Scientist: The target is a MarR family transcriptional regulator from Eubacteriales: MQPCKPTPDEPLGRLFAHTSKLHRDLFRKLAHRNGLEHGQPIALAVIIANEGISQRQLSEKLFITPASTTALLQKLEKAGLIERMPDPNDQRAFCIYATEKGRMVDQQMKEGLKELEEACFHNFTEQELKEFRRLLLKLHDNLCNLNEQEWRGNT

The starting minibinder is: SEEERRARIAREFVRILRRLNELLEEKKGSPQAENIDSLVQYALDFADNDDESEMVNKLMESLVEELEQ

This is the structural model for those sequences.
């Protein structure tokens, strides 16, 4: 059995799907390497952009339940990435702050994303990158149009 | 039904993402756009099921509103 290598005759949609999965797997490896689990990169970035945000406001901004917010914060706090302080105006509420370690990890994630982009395209020429972008955007537009038209396939 | 929900989530995702990409390109290079670009990348990796996909749509739509202001 051939390993996960495509053939020259493989439908382009299948090749695209496989390539996209490989990219997503690398992103998740980057997050894991930085000590971040599912959902934590988003939560940490939002906290850094909104230091002092209440736990309720964070739940609202991330569009997740209060229980899910509590679980994320407990894990981030245990990892030393954030700290919680009682809200002086509402003792039942907490205000959320990133620690120095939390800000460092967020910066490392952002730098890692830039490095991943460079690594993904390290052997492309400038002309190849321009053409790839053009073709990828063309595909993207076609898929957007199909979804907006409520395309239903073979019915 | 679950199929109808999944189709709606997919249509909304594409609509919102297209608008978000237009706004990010218009504001390219600003600190606001750079921070939001990172959040979008994190959000695109976040969703593993339909509930999470729907939450990501809501998050991205709020980011669109932020960029339009």
């Amino acid at each position: 059995m051939q390993p996960c290598k495509p053939t020259p005759d493989e439908p382009l949609g299948r090749l695209f799907a496989h390539t996209s999965k490989l990219h997503r797997d690398l992103f998740r490896k980057l997050a894991h390497r930085n000590g971040l689990e599912h959902g934590q990169p988003i939560a940490l970035a939002v906290i850094i952009a909104n230091e002092g945000i209440s736990q309720r406001q964070l739940s609202e901004k991330l569009f997740i339940t209060p229980a899910s917010t509590t679980a994320l914060l407990q894990k981030l706090e245990k990892a030393g990435l954030i700290e919680r302080m009682p809200d002086p105006n509402d003792q039942r509420a907490f205000c959320i702050y990133a620690t120095e370690k939390g800000r460092m990890v967020d910066q490392q994630m952002k730098e890692g994303l830039k490095e991943l982009e460079e690594a993904c395209f390290h052997n492309f020429t400038e002309q190849e990158l321009k053409e790839f972008r053009r073709l990828l955007l063309k595909l993207h537009d076609n898929l957007c149009n199909l979804n907006e038209q409520e395309w239903r396939g073979n019915t | 039904s679950e199929e109808e929900r999944r189709a709606r989530i997919a249509r909304e995702f594409v609509r919102i993402l297209r608008r978000l990409n237009e706004l990010l390109e218009e504001k390219k290079g600003s600190p606001q756009a750079e921070n939001i670009d990172s959040l979008v990348q994190y959000a695109l990796d976040f969703a593993d099921n339909d509930d999470e996909s729907e939450m990501v749509n809501k998050l991205m739509e709020s980011l669109v509103e932020e960029l339009e202001q």

Colleague: Every structure and binding effect here is computed, not measured.

Scientist: Would phenylalanine in place of the binder's Leu59, with methionine in place of Ser62, be a gain or a loss for binding?

Colleague: Neither, by prediction, so the starting design stays. Both positions leave target Phe63: the phenylalanine reaches target Ile42 and Val46, and the methionine meets target Lys61. The exchange appears roughly even.

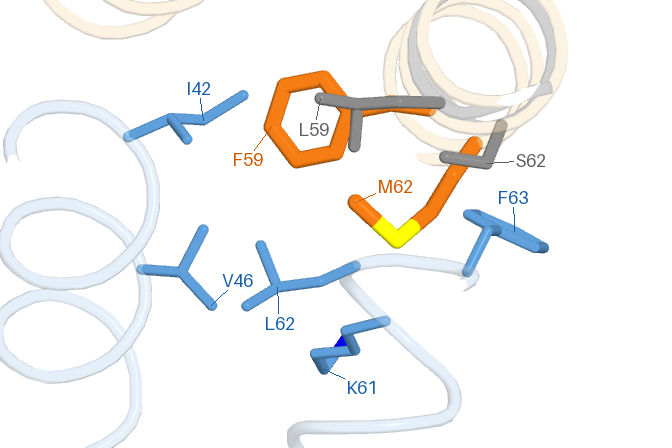
Phenylalanine 59 and methionine 62 (orange, old side chains gray) near target Ile42, Val46, Lys61 and Phe63 (blue). Only one of the repeated predictions is pictured each time, with dashes for its possible hydrogen bonds; the text counts only contacts that most of the models share.

Scientist: How would leucine in place of Asp45, with glutamate in place of Phe46, change engagement?

Colleague: Predicted engagement strengthens, and both carry forward. Leu45 gives up salt bridges to target Arg24 and Arg28, lying against Arg24 and Phe27. Glu46 trades a backbone hydrogen bond to target His38 for a bond to the Gly39 backbone, and touches Phe27 and Pro41. Either substitution could be responsible.

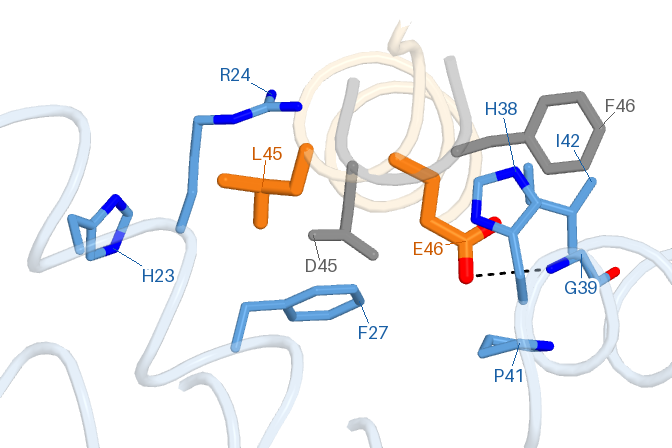
Leucine 45 and glutamate 46 with target Arg24, Phe27, His38 and Gly39.

Scientist: With isoleucine in place of Ala47 and proline in place of Glu52, does the binder hold on differently?

Colleague: Yes, its predicted hold is far weaker. Ala47 hydrogen-bonds through its backbone to target Arg24, and Glu52 bonds to target His38, but the variant cannot be placed reliably. Proline may disrupt the binder's third helix.

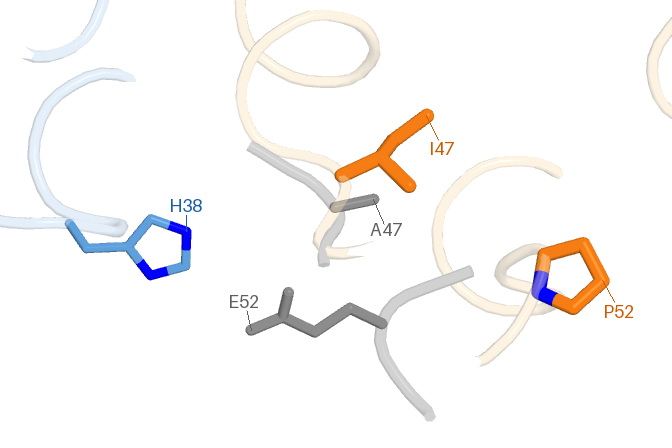
Isoleucine 47 and proline 52 with target His38.

Scientist: Which way does tyrosine in place of Ser38 shift affinity?

Colleague: Upward, by prediction, and it joins the best design so far. Serine, in the second helix, touches only target Lys110. Tyrosine also reaches Leu113, probably covering more nonpolar surface with its ring.

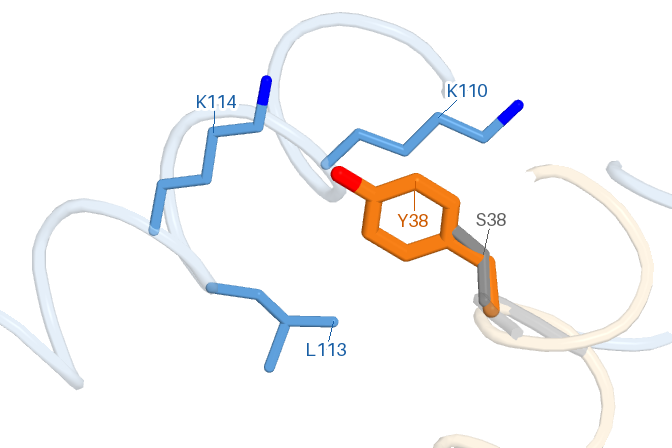
Tyrosine 38 with target Lys110, Leu113 and Lys114.

Scientist: Would phenylalanine in place of Tyr42, with arginine in place of Glu46, be a gain or a loss?

Colleague: A large predicted loss. Phe42 keeps most of tyrosine's packing but misses target Ile42. Arg46 retains only target His38, dropping the Gly39 bond, and binder Leu44 and Ala47 lose their backbone bonds to target Arg24. Positive charge may be unwelcome near the target's arginines.

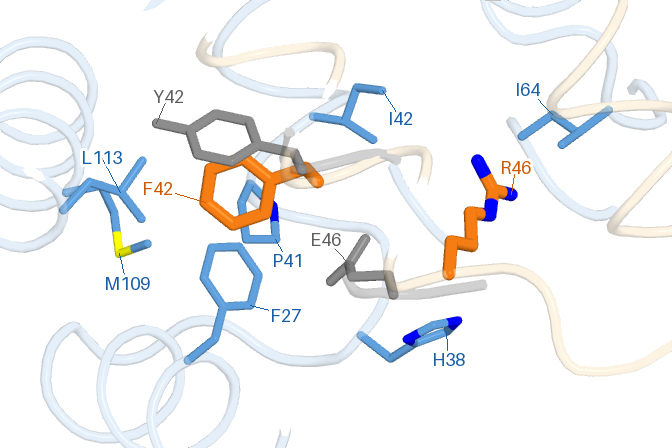
Phenylalanine 42 and arginine 46 with target Phe27, His38, Pro41 and Ile42.

Scientist: How would leucine in place of Ala10, with tryptophan in place of Leu45, change engagement?

Colleague: Modelled engagement weakens sharply. Leu10 only grazes target Asn147, where alanine rests. Trp45 adds target His23 and Leu113, but binder Leu44 loses its bond to target Arg24. The bulky ring may unsettle the neighbouring backbone.

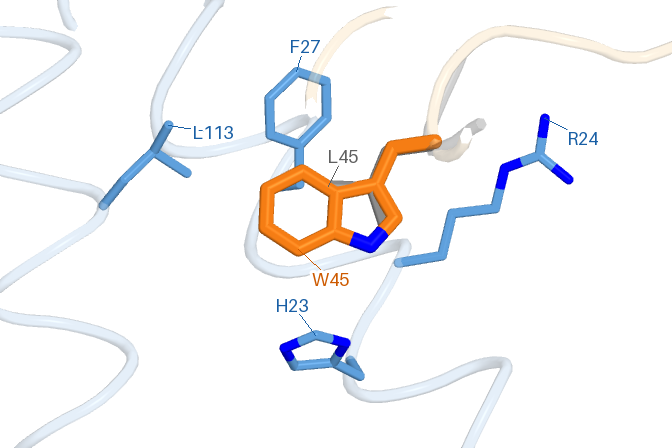
Tryptophan 45 with target His23, Arg24, Phe27 and Leu113.

Scientist: With leucine in place of Lys58, does the binder hold on differently?

Colleague: Not really; the predicted hold is similar, so lysine stays. Either residue leans from the third helix onto target Phe63, suggesting that this contact uses lysine's carbon chain more than its charge.

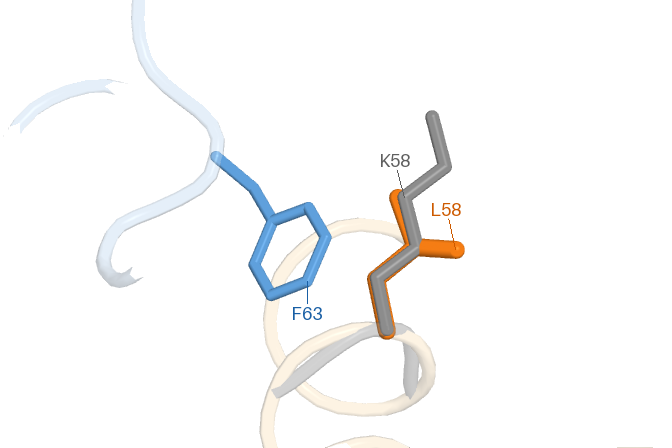
Leucine 58 with target Phe63.

Scientist: Predict how tyrosine in place of Val14 shifts affinity.

Colleague: Downward; computed affinity drops. Tyrosine, in the first helix, keeps valine's contacts with target Cys144 and Glu148 and adds Asn147, but binder Arg18 loses its hydrogen bond to target Asn145. The ring may be too large between these helices.

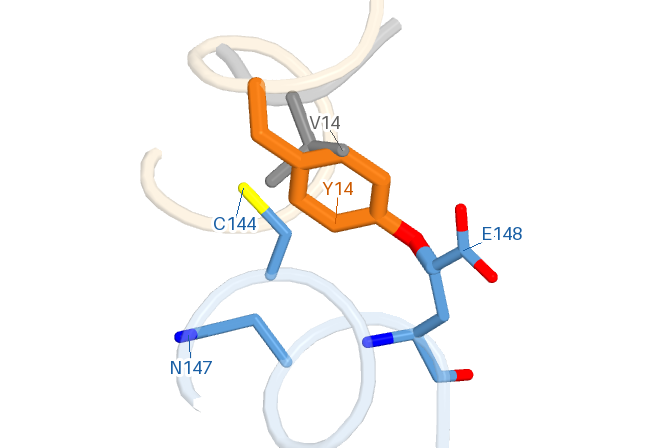
Tyrosine 14 with target Cys144, Asn147 and Glu148.

Scientist: Would methionine in place of Tyr42, with glutamine in place of Met55, be a gain or a loss?

Colleague: A predicted gain, and both are kept. Met42 retains target Phe27, Pro41 and Ile42 while releasing Met109 and Leu113. Gln55 merely brushes target Phe63 and Ile64, where methionine rested on Ile64. Meanwhile binder Tyr38 gains target Ala45 and hydrogen bonds to Asp106, perhaps because a slimmer neighbour lets it settle.

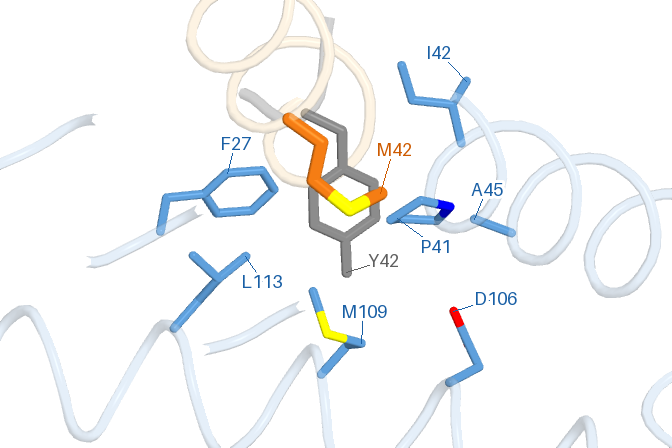
Methionine 42 with target Phe27, Pro41, Ile42 and Asp106.

Scientist: How would glutamate in place of Arg18, with arginine in place of Lys58, change engagement?

Colleague: Predicted engagement is about unchanged, and neither is kept. Glu18 gives up arginine's hydrogen bond to target Asn145 and salt bridge to Glu148, while Arg58 stays on target Phe63. New third-helix contacts with target His38, Phe63 and Ile64 may compensate.

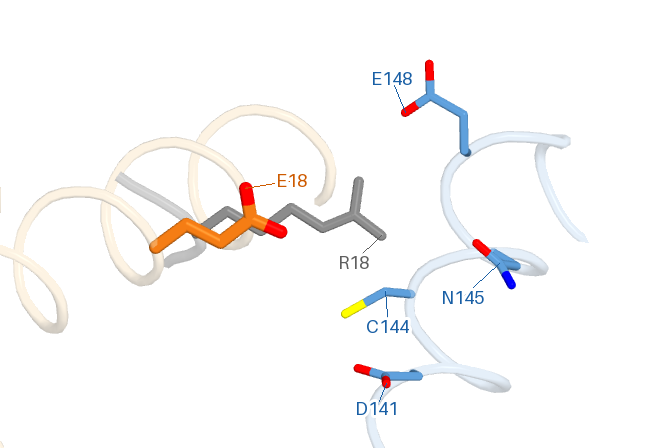
Glutamate 18 with target Asp141, Asn145 and Glu148.

Scientist: With tyrosine in place of Met42 and phenylalanine in place of Leu59, does the hold change?

Colleague: Yes, the modelled hold weakens. Tyr42 regains target Leu113, and Phe59 replaces leucine's glancing contacts with packing against target Ile42, Val46 and Leu62. However, binder Tyr38 loses target Ala45 and its bonds to Asp106, consistent with a ring at 42 crowding it.

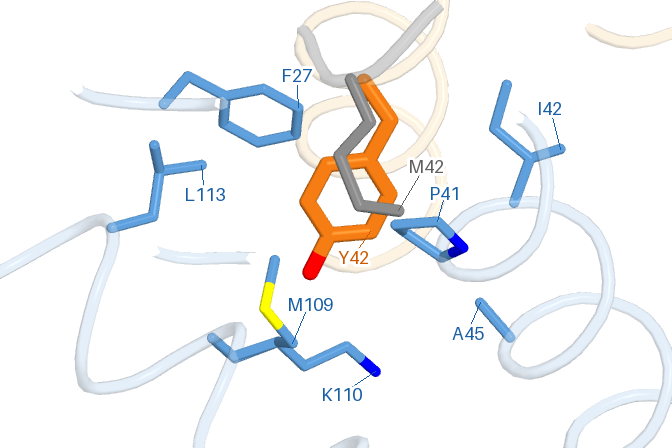
Tyrosine 42 with target Phe27, Pro41, Ile42 and Leu113.

Scientist: Which way does affinity move with alanine in place of Leu45 and phenylalanine in place of Ala47?

Colleague: Steeply downward, by prediction. Ala45 keeps target Phe27 but loses His23 and Arg24. Phe47, in the loop, finds target His38 and Ile42, yet the backbone bonds from binder positions 44, 45 and 47 to target Arg24 vanish, probably outweighing that packing.

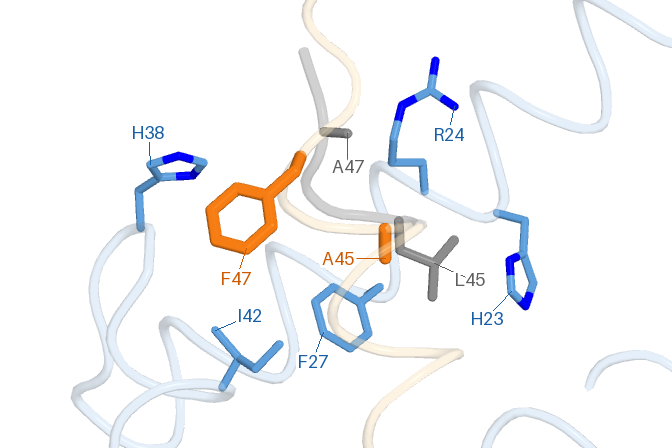
Alanine 45 and phenylalanine 47 with target Arg24, Phe27, His38 and Ile42.

Scientist: Would phenylalanine in place of both Met42 and Glu46 be a gain or a loss?

Colleague: A large computed loss. Phe42 adds target Ala45, Met109 and Leu113, while Phe46 bonds through its backbone to target His38 and forfeits the Gly39 bond. Binder Tyr38 and Leu44 also lose bonds to target Asp106 and Arg24, respectively. Extra nonpolar contact seems a poor replacement.

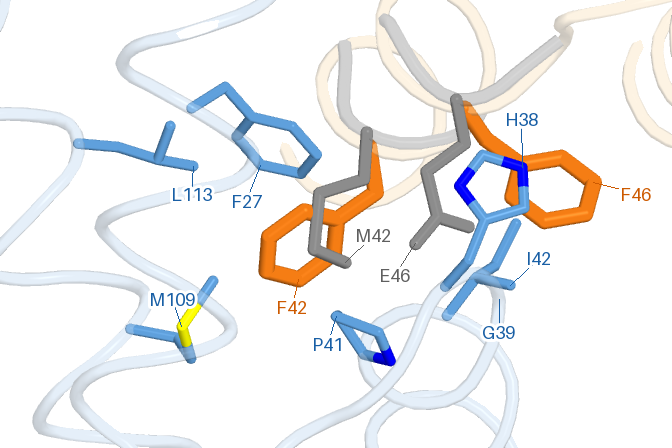
Phenylalanines 42 and 46 with target Phe27, His38, Gly39 and Met109.

Scientist: How would glutamate in place of Val14 change engagement?

Colleague: It leaves predicted engagement much the same, so valine stays. Glutamate keeps target Cys144 and exchanges packing against Glu148 for a hydrogen bond to His140, apparently an even trade.

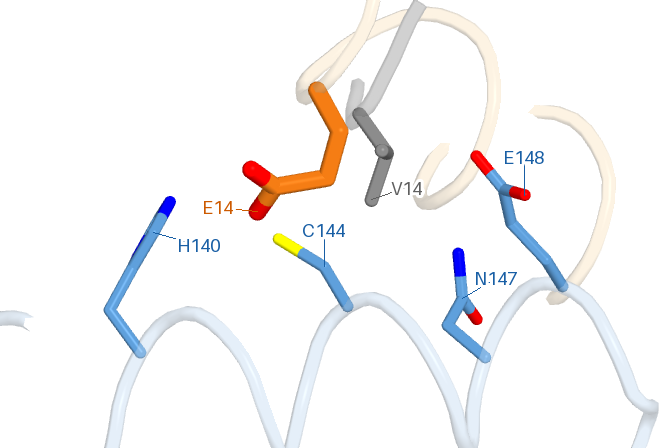
Glutamate 14 with target His140, Cys144 and Glu148.

Scientist: With leucine in place of both Arg18 and Ser62, does the binder hold on differently?

Colleague: Yes, it is expected to hold less well. Leu18 cannot reproduce arginine's polar links to target Asn145 and Glu148, and binder position 62 moves from target Phe63 to Lys61. Earlier trials tolerate similar changes, so these contacts don't fully explain the drop.

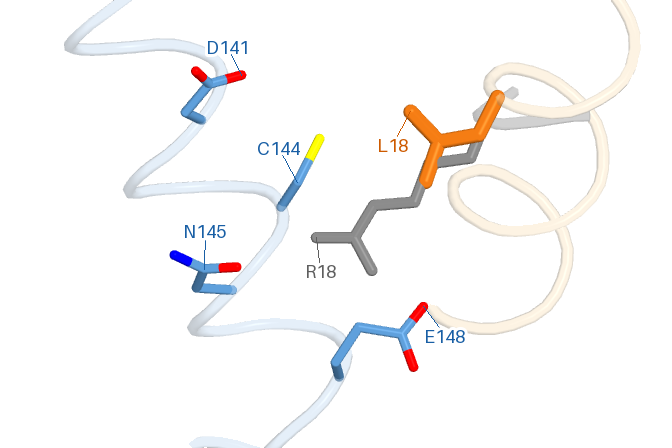
Leucine 18 with target Cys144, Asn145 and Glu148.

Scientist: Predict the shift in affinity with arginine in place of Leu17 and methionine in place of Leu59.

Colleague: Upward; predicted affinity rises, and both enter the best design so far. Met59 settles against target Phe63, which leucine only skims, and binder Glu52 gains packing against target His38. Leu17 grazes target His140, whereas arginine has no lasting partner. Flexible methionine may suit the aromatic ring, though this trial doesn't isolate it.

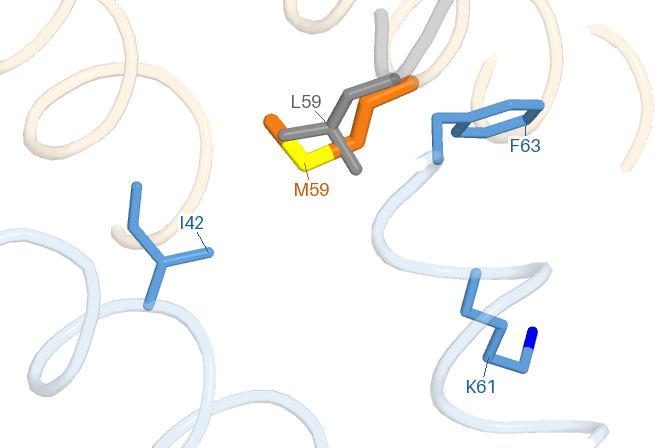
Methionine 59 with target Ile42, Lys61 and Phe63.

Scientist: Would glutamate in place of Val14, with leucine in place of Ala43, be a gain or a loss?

Colleague: A predicted loss. Glu14 again bonds to target His140, and Leu43 presses on target Ile42, which alanine hardly reaches. But binder Arg18, Tyr38 and Leu39 lose contacts with target Glu148, Ala45 and Val46, respectively. Glutamate alone is neutral on an earlier design, which tentatively implicates leucine's bulk.

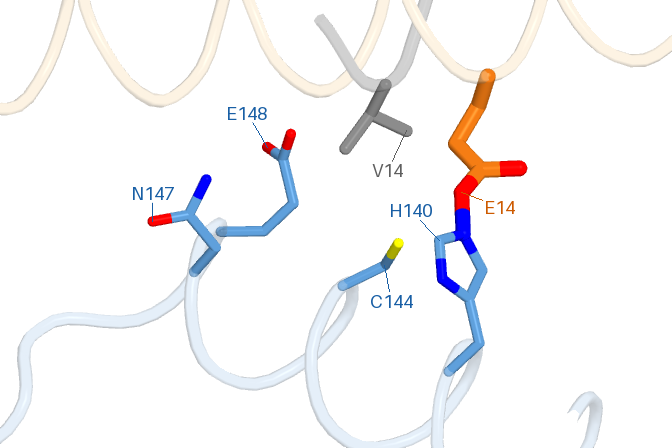
Glutamate 14 with target His140, Cys144, Asn147 and Glu148.

Scientist: How would glutamate in place of both Val14 and Asp48 change engagement?

Colleague: Computed engagement weakens. Asp48, in the loop, forms salt bridges with target Arg24 and Arg28; the longer glutamate keeps Arg28 and touches His38, but loses Arg24. Glu14 bonds to target His140, while binder Arg18 loses its bridge to target Glu148.

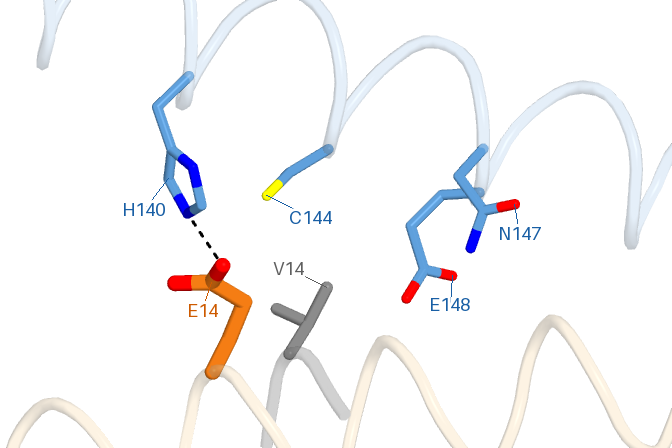
Glutamate 14 beside target His140, Cys144 and Glu148.

Scientist: With glutamate in place of Asp48 and alanine in place of Val56, does the hold change?

Colleague: Yes, the predicted hold loosens. Glu48 again misses target Arg24, and binder Leu45 stops packing against that arginine. Neither residue at 56 steadily touches the target. Both trials with Glu48 suggest that aspartate's shorter reach fits better, though neither tests it alone.

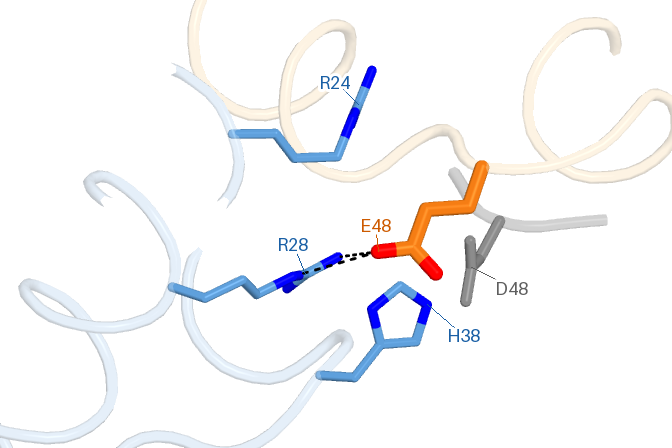
Glutamate 48 with target Arg24, Arg28 and His38.

Scientist: Which design is best overall?

Colleague: The one carrying Arg17, Tyr38, Met42, Leu45, Glu46, Gln55 and Met59. Its interface is confidently modelled, and it is predicted to bind far better than the start: SEEERRARIAREFVRIRRRLNELLEEKKGSPQAENIDYLVQMALLEADNDDESEQVNKMMESLVEELEQ

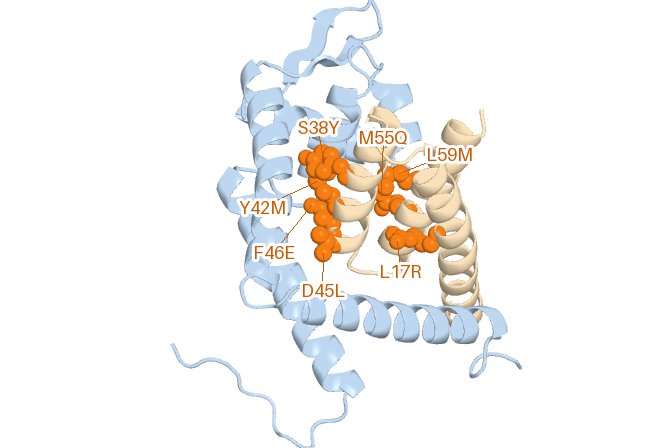
The final complex, target pale blue and binder pale orange, with substituted side chains as orange spheres.

Scientist: What does this target want from a binder?

Colleague: The predictions favor a second helix offering tyrosine at 38 to target Asp106, Lys110 and Leu113, and flexible, nonpolar methionine at 42 to target Phe27, Pro41 and Ile42. They favor medium-sized leucine at 45, glutamate at 46 for the target's Gly39 backbone, and aspartate at 48 for target Arg24 and Arg28, with the nearby backbone bonds to Arg24 intact. On the flanks, methionine at 59 suits target Phe63, and valine at 14 suffices against target Cys144.

They disfavor tyrosine at 14 and, judging from paired substitutions, rings at 42, 45, 46 or 47, alanine at 45, arginine at 46, extra bulk at 43, a longer acid at 48 and proline at 52. Added packing seldom appears to pay when it displaces the hydrogen bonds around target Arg24, Gly39 and Asp106.